Client: The target is an ArgP/LysG family DNA-binding transcriptional regulator from Burkholderiaceae.

Target sequence: MLNMIELETFAAVVEYRSFTQAAAALNVSSAAVTRRIKRLEQSIGALLLIREPNVMPTKAGEQVFHHFMTVRLQEDDLFRRVTPGRAATTALALAVNADSLATWFEPVTRELAQHHVALEIVVDDQDHTLEALARGDVKGFLSTQRKPVVECFMAEPVGQMRYQCVATPVFAREHFAGGLTLPSVLEAAAILFDRKDALHDLFFELHFGVTVARYPRHYFPSPAALLNAILDDLGYGLVPAMQAEPLIGSSRLIALAPQHDLMIDLYWHHWEQEPEPLATISALVIDAARRCLVQPVPKEKASS

Starting minibinder: GRTVEDYKRILEELRERDERASDMNEIVIESFADFMAYYQGRSDEEILAELKDAISEESYRRLRIYVTALLEAVKRQ

This is the structural model for those sequences.
């Protein structure tokens, strides 16, 4: 049986990426931290940390760290069930891309407020999310990546986000009177989320069959600001169909390429072992995704 | 001059008859027809320079072959 003091000490070293800071947080000497880590490594039969150039877990260390985090969540859940009179709220961080948060993910967050979960929604780039996942700070995340990139996670397909290329009728008459053509997109300003936004390049590959090298761009790193920039005639852009369709129906926007809706696969990444409340979170995410995202028709098993 | 439909017809014929263009898909045919109609009247060098400026280097290497074949076919008509 693994020693909980040794596990807790190891987890602190991973969290702080420092033996000295872990020792301070635990109110013990650095020598005690080193000794506890050595004992844990001996018990497991594997090295759990790399110390140079920086302190970080080995692959075995990642598995031990996630095991400890799972135990802590299970203990929190046990205390909630055994002592329900204590108003304990579990703080959890989830990473969700901006377009999902603005659209189909909203019912998930509303429902979680009813389950004694204090949410931190992290919206942003995959590099920071991967570091937070490795430290155990983020417990689940939505991504376009099909394969898990962090040990002890699974990636579950949840469907496709559909995007439409849209502009106001005024902008379209001024810039796209001859259609959405390669020469026209070299002059008309595209509205992108940020410099890492790949949607426009994916759309141009879908619509033109090429990667467009240079086109004018504005960056609006908020789904609402991006949509408002399009509505204010600053440019044209890719908007989730859930947001675009009502505006197309009211003639505030037009679809510039109705034959070329961009479909983006989304994956829910979660721990392989899901103690409560993580299992509930994943169920809510999957249920919301099945209601709101486009579900690919499974390839039928033919008479092969 | 030529219309977008004229260029589409020439590009479709090239795909059927010219090994250099045999793998050209319908999306590329449509985008190139628009491109060629917009820049018609320019020299061959100018058209290739406009294409090189508009698309990625990798796309350009693949697609300049199609445009060269098209420019040759246009001259024969």
């Amino acid at each position: 049986m693994l020693n909980m003091i040794e596990l807790e000490t190891f987890a602190a070293v991973v969290e702080y990426r420092s033996f000295t800071q872990a020792a301070a947080a635990l109110n013990v000497s650095s020598a005690a931290v080193t000794r506890r880590i050595k004992r844990l490594e001996q018990s497991i039969g594997a090295l759990l940390l790399i110390r140079e150039p920086n302190v970080m877990p080995t692959k075995a260390g990642e598995q031990v760290f996630h095991h400890f985090m799972t135990v802590r969540l299970q203990e929190d859940d046990l205390f909630r069930r055994v002592t329900p009179g204590r108003a304990a709220t579990t703080a959890l961080a989830l990473a969700v891309n901006a377009d999902s948060l603005a659209t189909w993910f909203e019912p998930v967050t509303r429902e979680l407020a009813q389950h004694h979960v204090a949410l931190e929604i992290v919206v942003d780039d995959q590099d920071h999310t991967l570091e937070a996942l490795a430290r155990g700070d983020v417990k689940g995340f939505l991504s376009t990546q099909r394969k898990p990139v962090v040990e002890c996670f699974m990636a579950e397909p949840v469907g496709q986000m559909r995007y439409q290329c849209v502009a106001t009728p005024v902008f379209a008459r001024e810039h796209f009177a001859g259609g959405l053509t390669l020469p026209s997109v070299l002059e008309a300003a595209a509205i992108l989320f940020d410099r890492k936004d790949a949607l426009h390049d994916l759309f141009f590959e879908l619509h033109f069959g090429v990667t467009v090298a240079r086109y004018p761009r504005h960056y609006f790193p908020s789904p609402a600001a991006l949509l408002n920039a399009i509505l204010d005639d600053l440019g044209y852009g890719l908007v989730p169909a859930m947001q675009a369709e009502p505006l197309i129906g009211s003639s505030r926007l037009i679809a510039l390429a109705p034959q070329h809706d961009l479909m983006i696969d989304l994956y829910w990444h979660h721990w392989e072992q899901e103690p409560e409340p993580l299992a509930t979170i994943s169920a809510l995410v999957i249920d919301a995704a099945r209601r709101c995202l486009v579900q690919p028709v499974p390839k039928e098993k033919a008479s092969s | 001059g030529r219309t977008v439909e004229d260029y589409k017809r020439i590009l479709e014929e090239l795909r059927e008859r010219d090994e250099r263009a045999s793998d050209m898909n319908e999306i590329v045919i449509e985008s190139f027809a628009d491109f060629m109609a917009y820049y018609q009247g320019r020299s061959d060098e100018e058209i290739l320079a406009e294409l090189k400026d508009a698309i990625s280097e990798e796309s350009y290497r693949r697609l300049r072959i199609y445009v060269t074949a098209l420019l040759e076919a246009v001259k024969r008509q």

Consultant: Every structure and binding outcome we discuss is computed, with nothing measured.

Client: Is there any binding benefit from a candidate with the binder mutations D34→T, S56→Y and S59→G?

Consultant: None; they are a large predicted liability, so the starting design stays as the baseline. There, D34 in helix 2 rests against target T181. The binder's loop residue S56 makes a backbone-to-backbone hydrogen bond with target T211, while S59 in helix 4 bonds to that same backbone and touches target V210. The candidate cannot be placed reliably on the target, so its contacts are unknown, and no single mutation can be blamed.

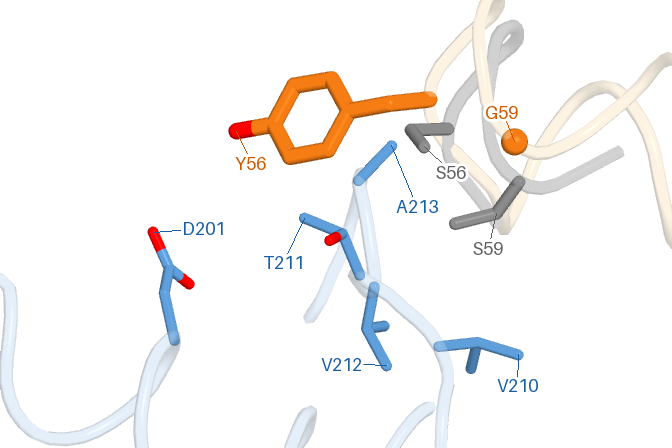
S56→Y and S59→G near target D201, V210, T211, V212 and A213, with old side chains gray, new ones orange and target residues blue. These views use one predicted model apiece and draw its polar contacts as dashes; the discussion ignores those that don't recur across predictions.

Client: What is the net effect of giving the baseline E30→Q?

Consultant: A net gain in predicted binding, making this the new baseline. The contacts don't explain it: neither side chain at this helix 2 position steadily touches the target, and binder R62 even loses its hydrogen bond to the backbone of target G209.

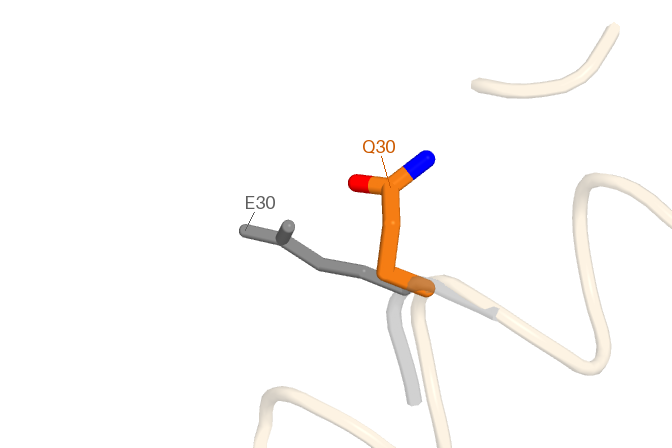
E30→Q, with no target residue near enough to show.

Client: Where does D34→L belong: stronger binder, weaker binder or no change?

Consultant: A much weaker predicted binder, so D34 stays. Leucine lies against target T181 just as aspartate does. Since that contact survives, I infer that aspartate's charge or small size supplies something a greasy side chain cannot.

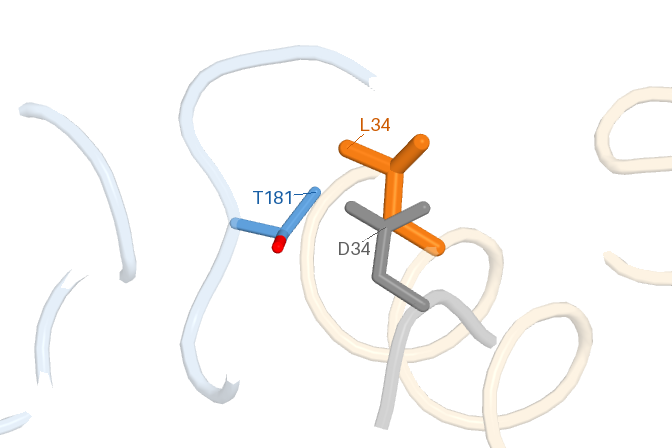
D34→L beside target T181.

Client: Any binding penalty from V28→D, A54→I and L63→F together?

Consultant: Yes, a predicted penalty, and the baseline stands. V28 grazes target F208 and G209, whereas D28 has no lasting contact. In helix 3, I54 keeps alanine's contact with target L186 and its backbone bond to target A213. In helix 4, F63 meets target V210 as leucine does. Added bulk or the new charge may fit poorly, but their effects can't be separated.

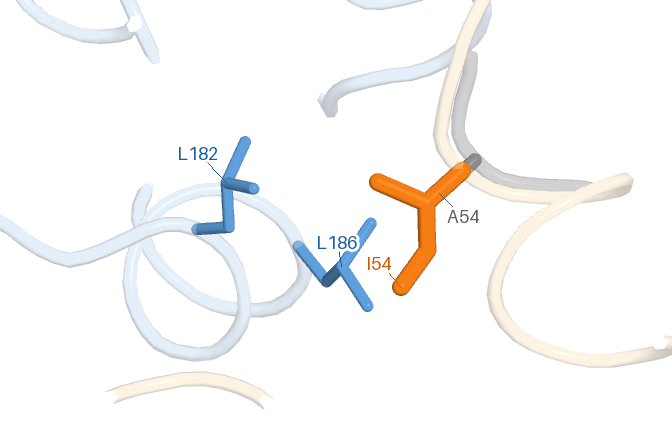
A54→I beside target L182 and L186.

Client: How does predicted affinity change with A54→Y and S56→N?

Consultant: Predicted affinity falls sharply, so neither is kept. Y54 retains the contacts with target L186 and A213, and adds packing and a backbone bond with target R214. N56 holds target T211 as serine does. These contacts don't account for the fall, though larger side chains might strain a stretch where the two backbones run close together.

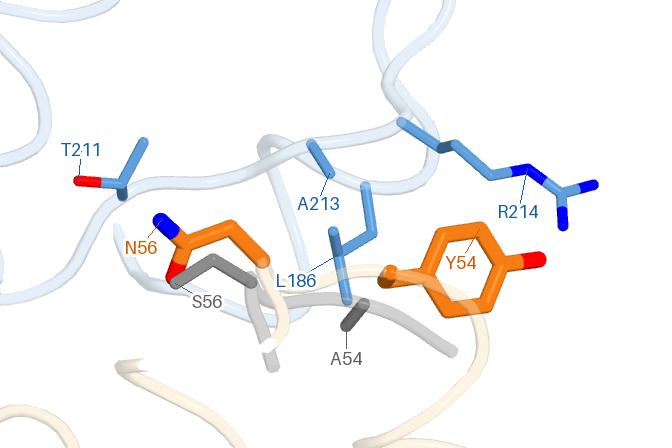
A54→Y and S56→N with target L186, T211, A213 and R214.

Client: What should F35→I, A54→G and L63→M do to complex formation?

Consultant: It is predicted to be disfavoured, leaving the baseline unchanged. F35 in helix 2 leans on target L182, and I35 reaches target P183 too. M63 still meets target V210, and binder I55 picks up target L182. G54 bonds to the backbones of target A213 and R214 but gives up target L186. Losing alanine's methyl group could cost both packing and helix stability, although the other mutations may contribute.

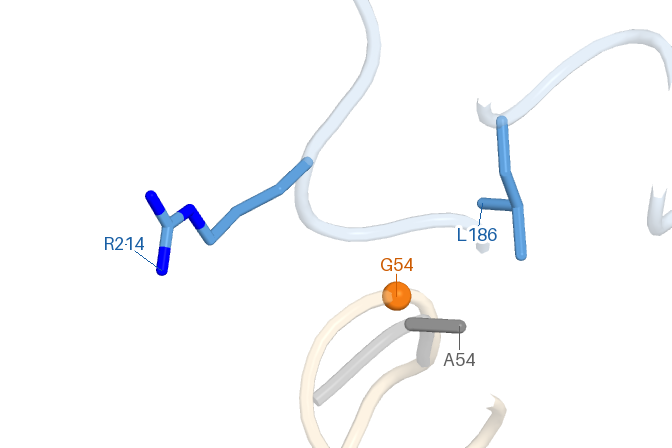
A54→G near target L186 and R214.

Client: Does binding benefit from S31→R, D34→H and L63→I?

Consultant: No, the set is a severe predicted liability and is dropped. In the baseline, S31 in helix 2 sits against target F208 and hydrogen-bonds to its backbone, while D34 and L63 touch target T181 and V210 respectively. The candidate has no trustworthy bound arrangement to compare. Arginine may be too long for serine's role, but that is conjecture.

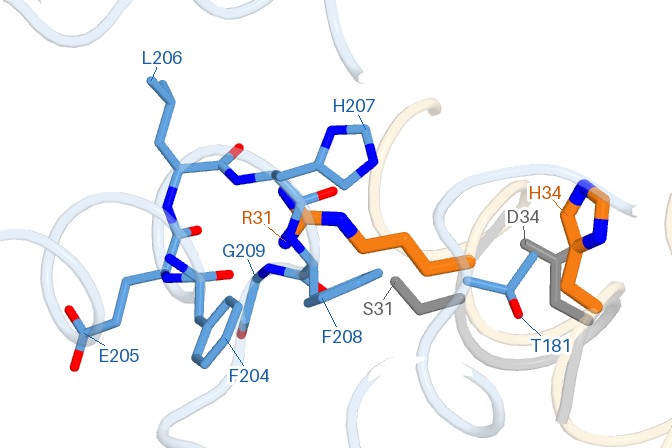
S31→R and D34→H laid onto the baseline's pose, with target T181 and F204 through G209.

Client: What is the net effect of D34→Q?

Consultant: A net loss in predicted binding, so aspartate remains. Glutamine still touches target T181, and binder F35 gains contact with target P183. Polarity alone therefore seems insufficient at position 34, as glutamine is polar but longer and uncharged.

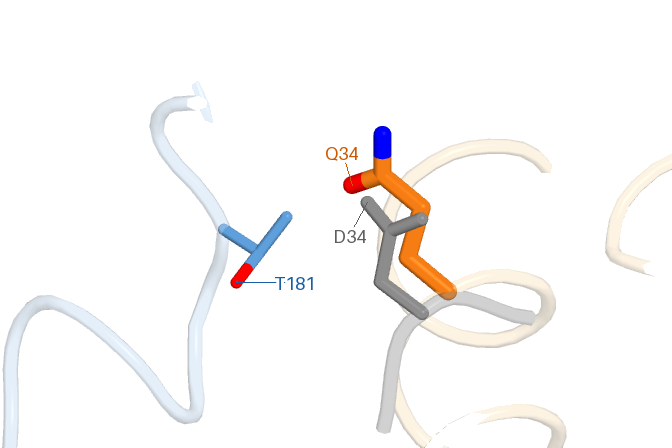
D34→Q next to target T181.

Client: Is a candidate with A54→L and S56→L stronger, weaker or unchanged?

Consultant: Far weaker, by prediction, and the baseline holds. A54 and S56 pair their backbones with target A213 and T211, but the double leucine candidate settles into no dependable position. Enlarging both residues again fares badly, which suggests limited room without showing which one matters more.

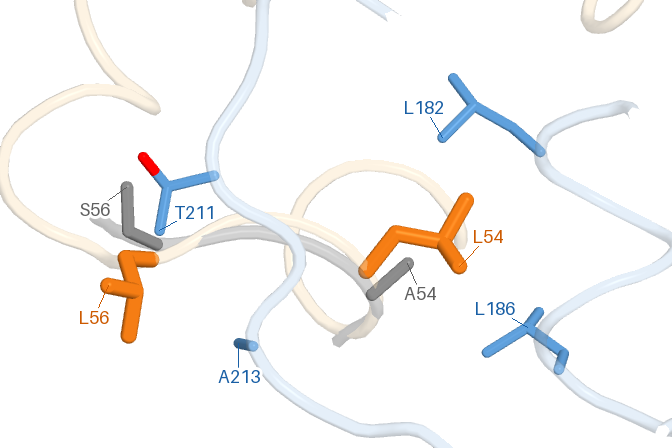
A54→L and S56→L with target L182, L186, T211 and A213.

Client: Is there a binding penalty from D53→G?

Consultant: None is predicted, and no bonus either, so D53 stays. This helix 3 residue forms a salt bridge with target R214 in the starting design but simply rests against it in the baseline. Glycine hydrogen-bonds to that arginine through its backbone, and binder R62 regains its bond to target G209. The acidic side chain appears dispensable.

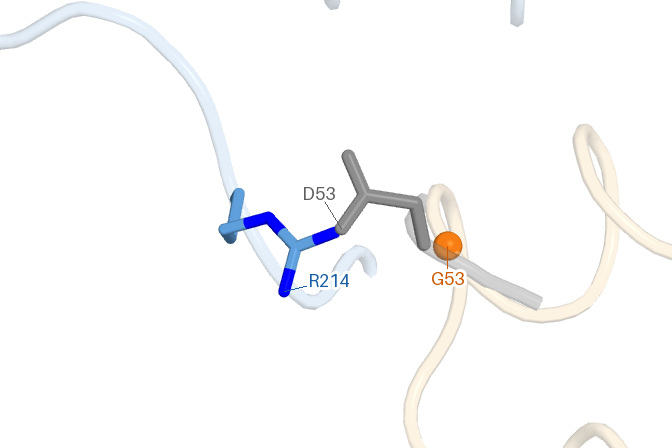
D53→G beside target R214.

Client: Describe the change in predicted affinity from F35→Y.

Consultant: Predicted affinity holds steady, and the baseline keeps F35. Phenylalanine presses against target L182, while tyrosine only brushes target L182 and P183. Elsewhere, binder R62 gains a salt bridge with target E205 and the bond to target G209. Those might offset looser packing, or the hydroxyl may simply matter little.

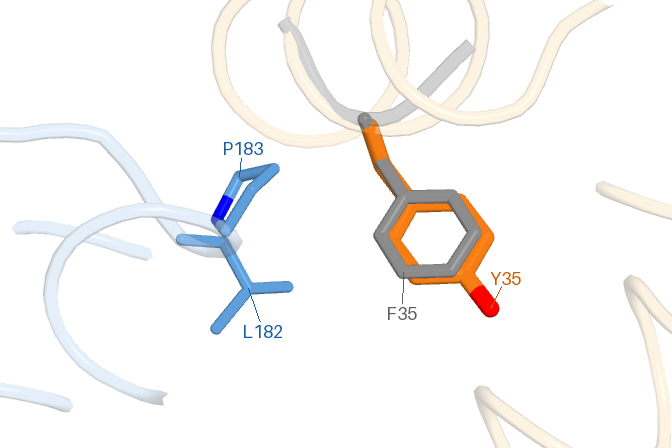
F35→Y near target L182 and P183.

Client: What do you expect E12→R and N25→S to do to complex formation?

Consultant: It is predicted to be favoured, and both mutations join Q30 in the baseline. Position 12 in helix 1 and position 25 in a loop make no persistent target contact before or after. Binder R62 gains links to target E205 and G209, but these also appear with F35→Y without benefit, so the cause is unclear.

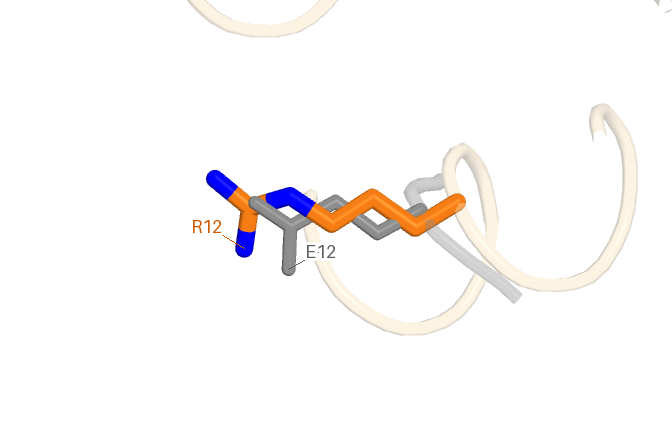
E12→R, with no target residue within drawing range.

Client: Any binding benefit from D34→Y?

Consultant: None. It's a predicted liability and isn't carried forward. Tyrosine keeps the contact with target T181 and binder V28 settles against target G209, but binder R62 loses its salt bridge to target E205. As with leucine and glutamine, a larger neutral residue seems a poor substitute for aspartate.

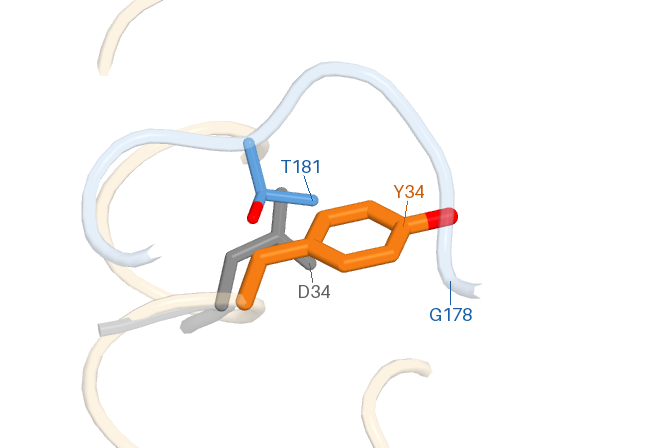
D34→Y near target G178 and T181.

Client: What is the net effect when the baseline takes I27→D, S31→T and L70→A?

Consultant: A net gain in predicted binding, and this candidate becomes the baseline. In helix 2, D27 trades isoleucine's packing against target F208 for a hydrogen bond to target H260. T31 preserves serine's packing and hydrogen bond with target F208 and also reaches target L182, plausibly through its extra methyl group. Position 70 in helix 4 has no stable target contact either way. Binder V28 and A54 gain contact with target G209 and L182 respectively, while binder R62 loses its salt bridge. The credit belongs to the set.

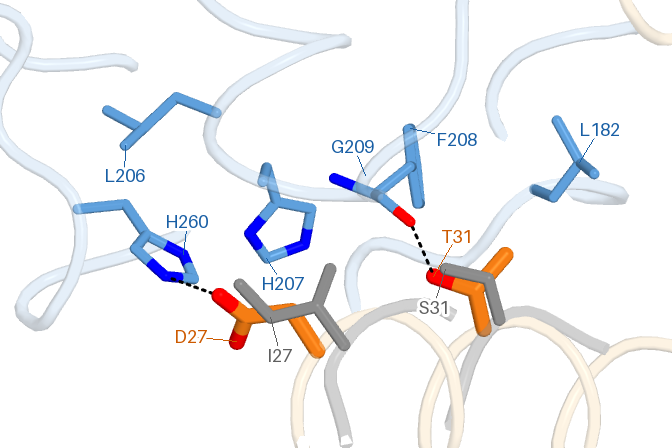
I27→D and S31→T among target L182, L206, H207, F208, G209 and H260.

Client: How would you sort D23→G, D27→I and Y38→K: stronger, weaker or no change?

Consultant: No predicted change, so the baseline stays. I27 exchanges the bond to target H260 for packing against target F208. K38 in helix 2 touches target P183 as tyrosine does, and loop position 23 has no regular contact in either form. Binder V28 and A54 lose their new contacts, while R62 recovers its salt bridge with target E205. The histidine bond thus looks optional, though compensation is possible.

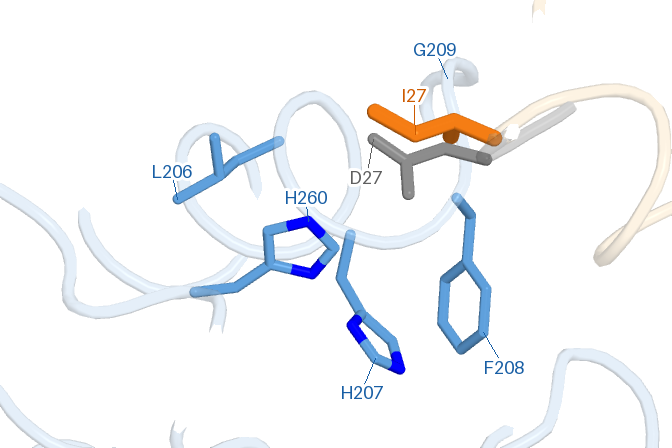
D27→I with target L206, H207, F208, G209 and H260.

Client: Which design comes out best overall?

Consultant: The one carrying E12→R, N25→S, I27→D, E30→Q, S31→T and L70→A. It ranks far above the start in predicted binding, with a confidently modelled interface.

Its sequence: GRTVEDYKRILRELRERDERASDMSEDVIQTFADFMAYYQGRSDEEILAELKDAISEESYRRLRIYVTAALEAVKRQ

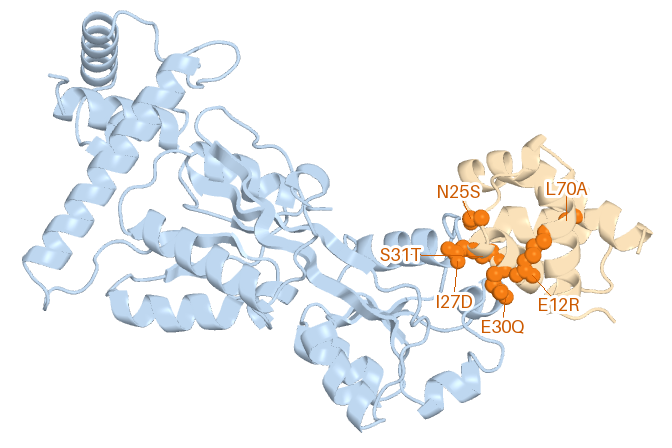
The whole final complex, with the target pale blue, the binder pale orange and side chains that differ from the start as orange spheres.

Client: So what does this target want from a binder?

Consultant: The predictions favour compact residues along the target loop from G209 to A213. Binder A54 and S56 pair with its backbone, S59 and R62 add hydrogen bonds, and hydrophobic I55 covers target V210. Candidates with bulk at 54 or 56, or glycine at 54 or 59, all fare worse, though always with several mutations at once.

On binder helix 2, they favour a small hydroxyl-bearing residue at 31 against target F208, with threonine in the best design, and an aromatic ring at 35 suits target L182 and P183. Binder positions 27, 38 and 53 look more forgiving, and mutations outside the contact surface can help. The clearest predicted preference is for aspartate at 34 beside target T181: avoid larger neutral replacements, even when they preserve the contact.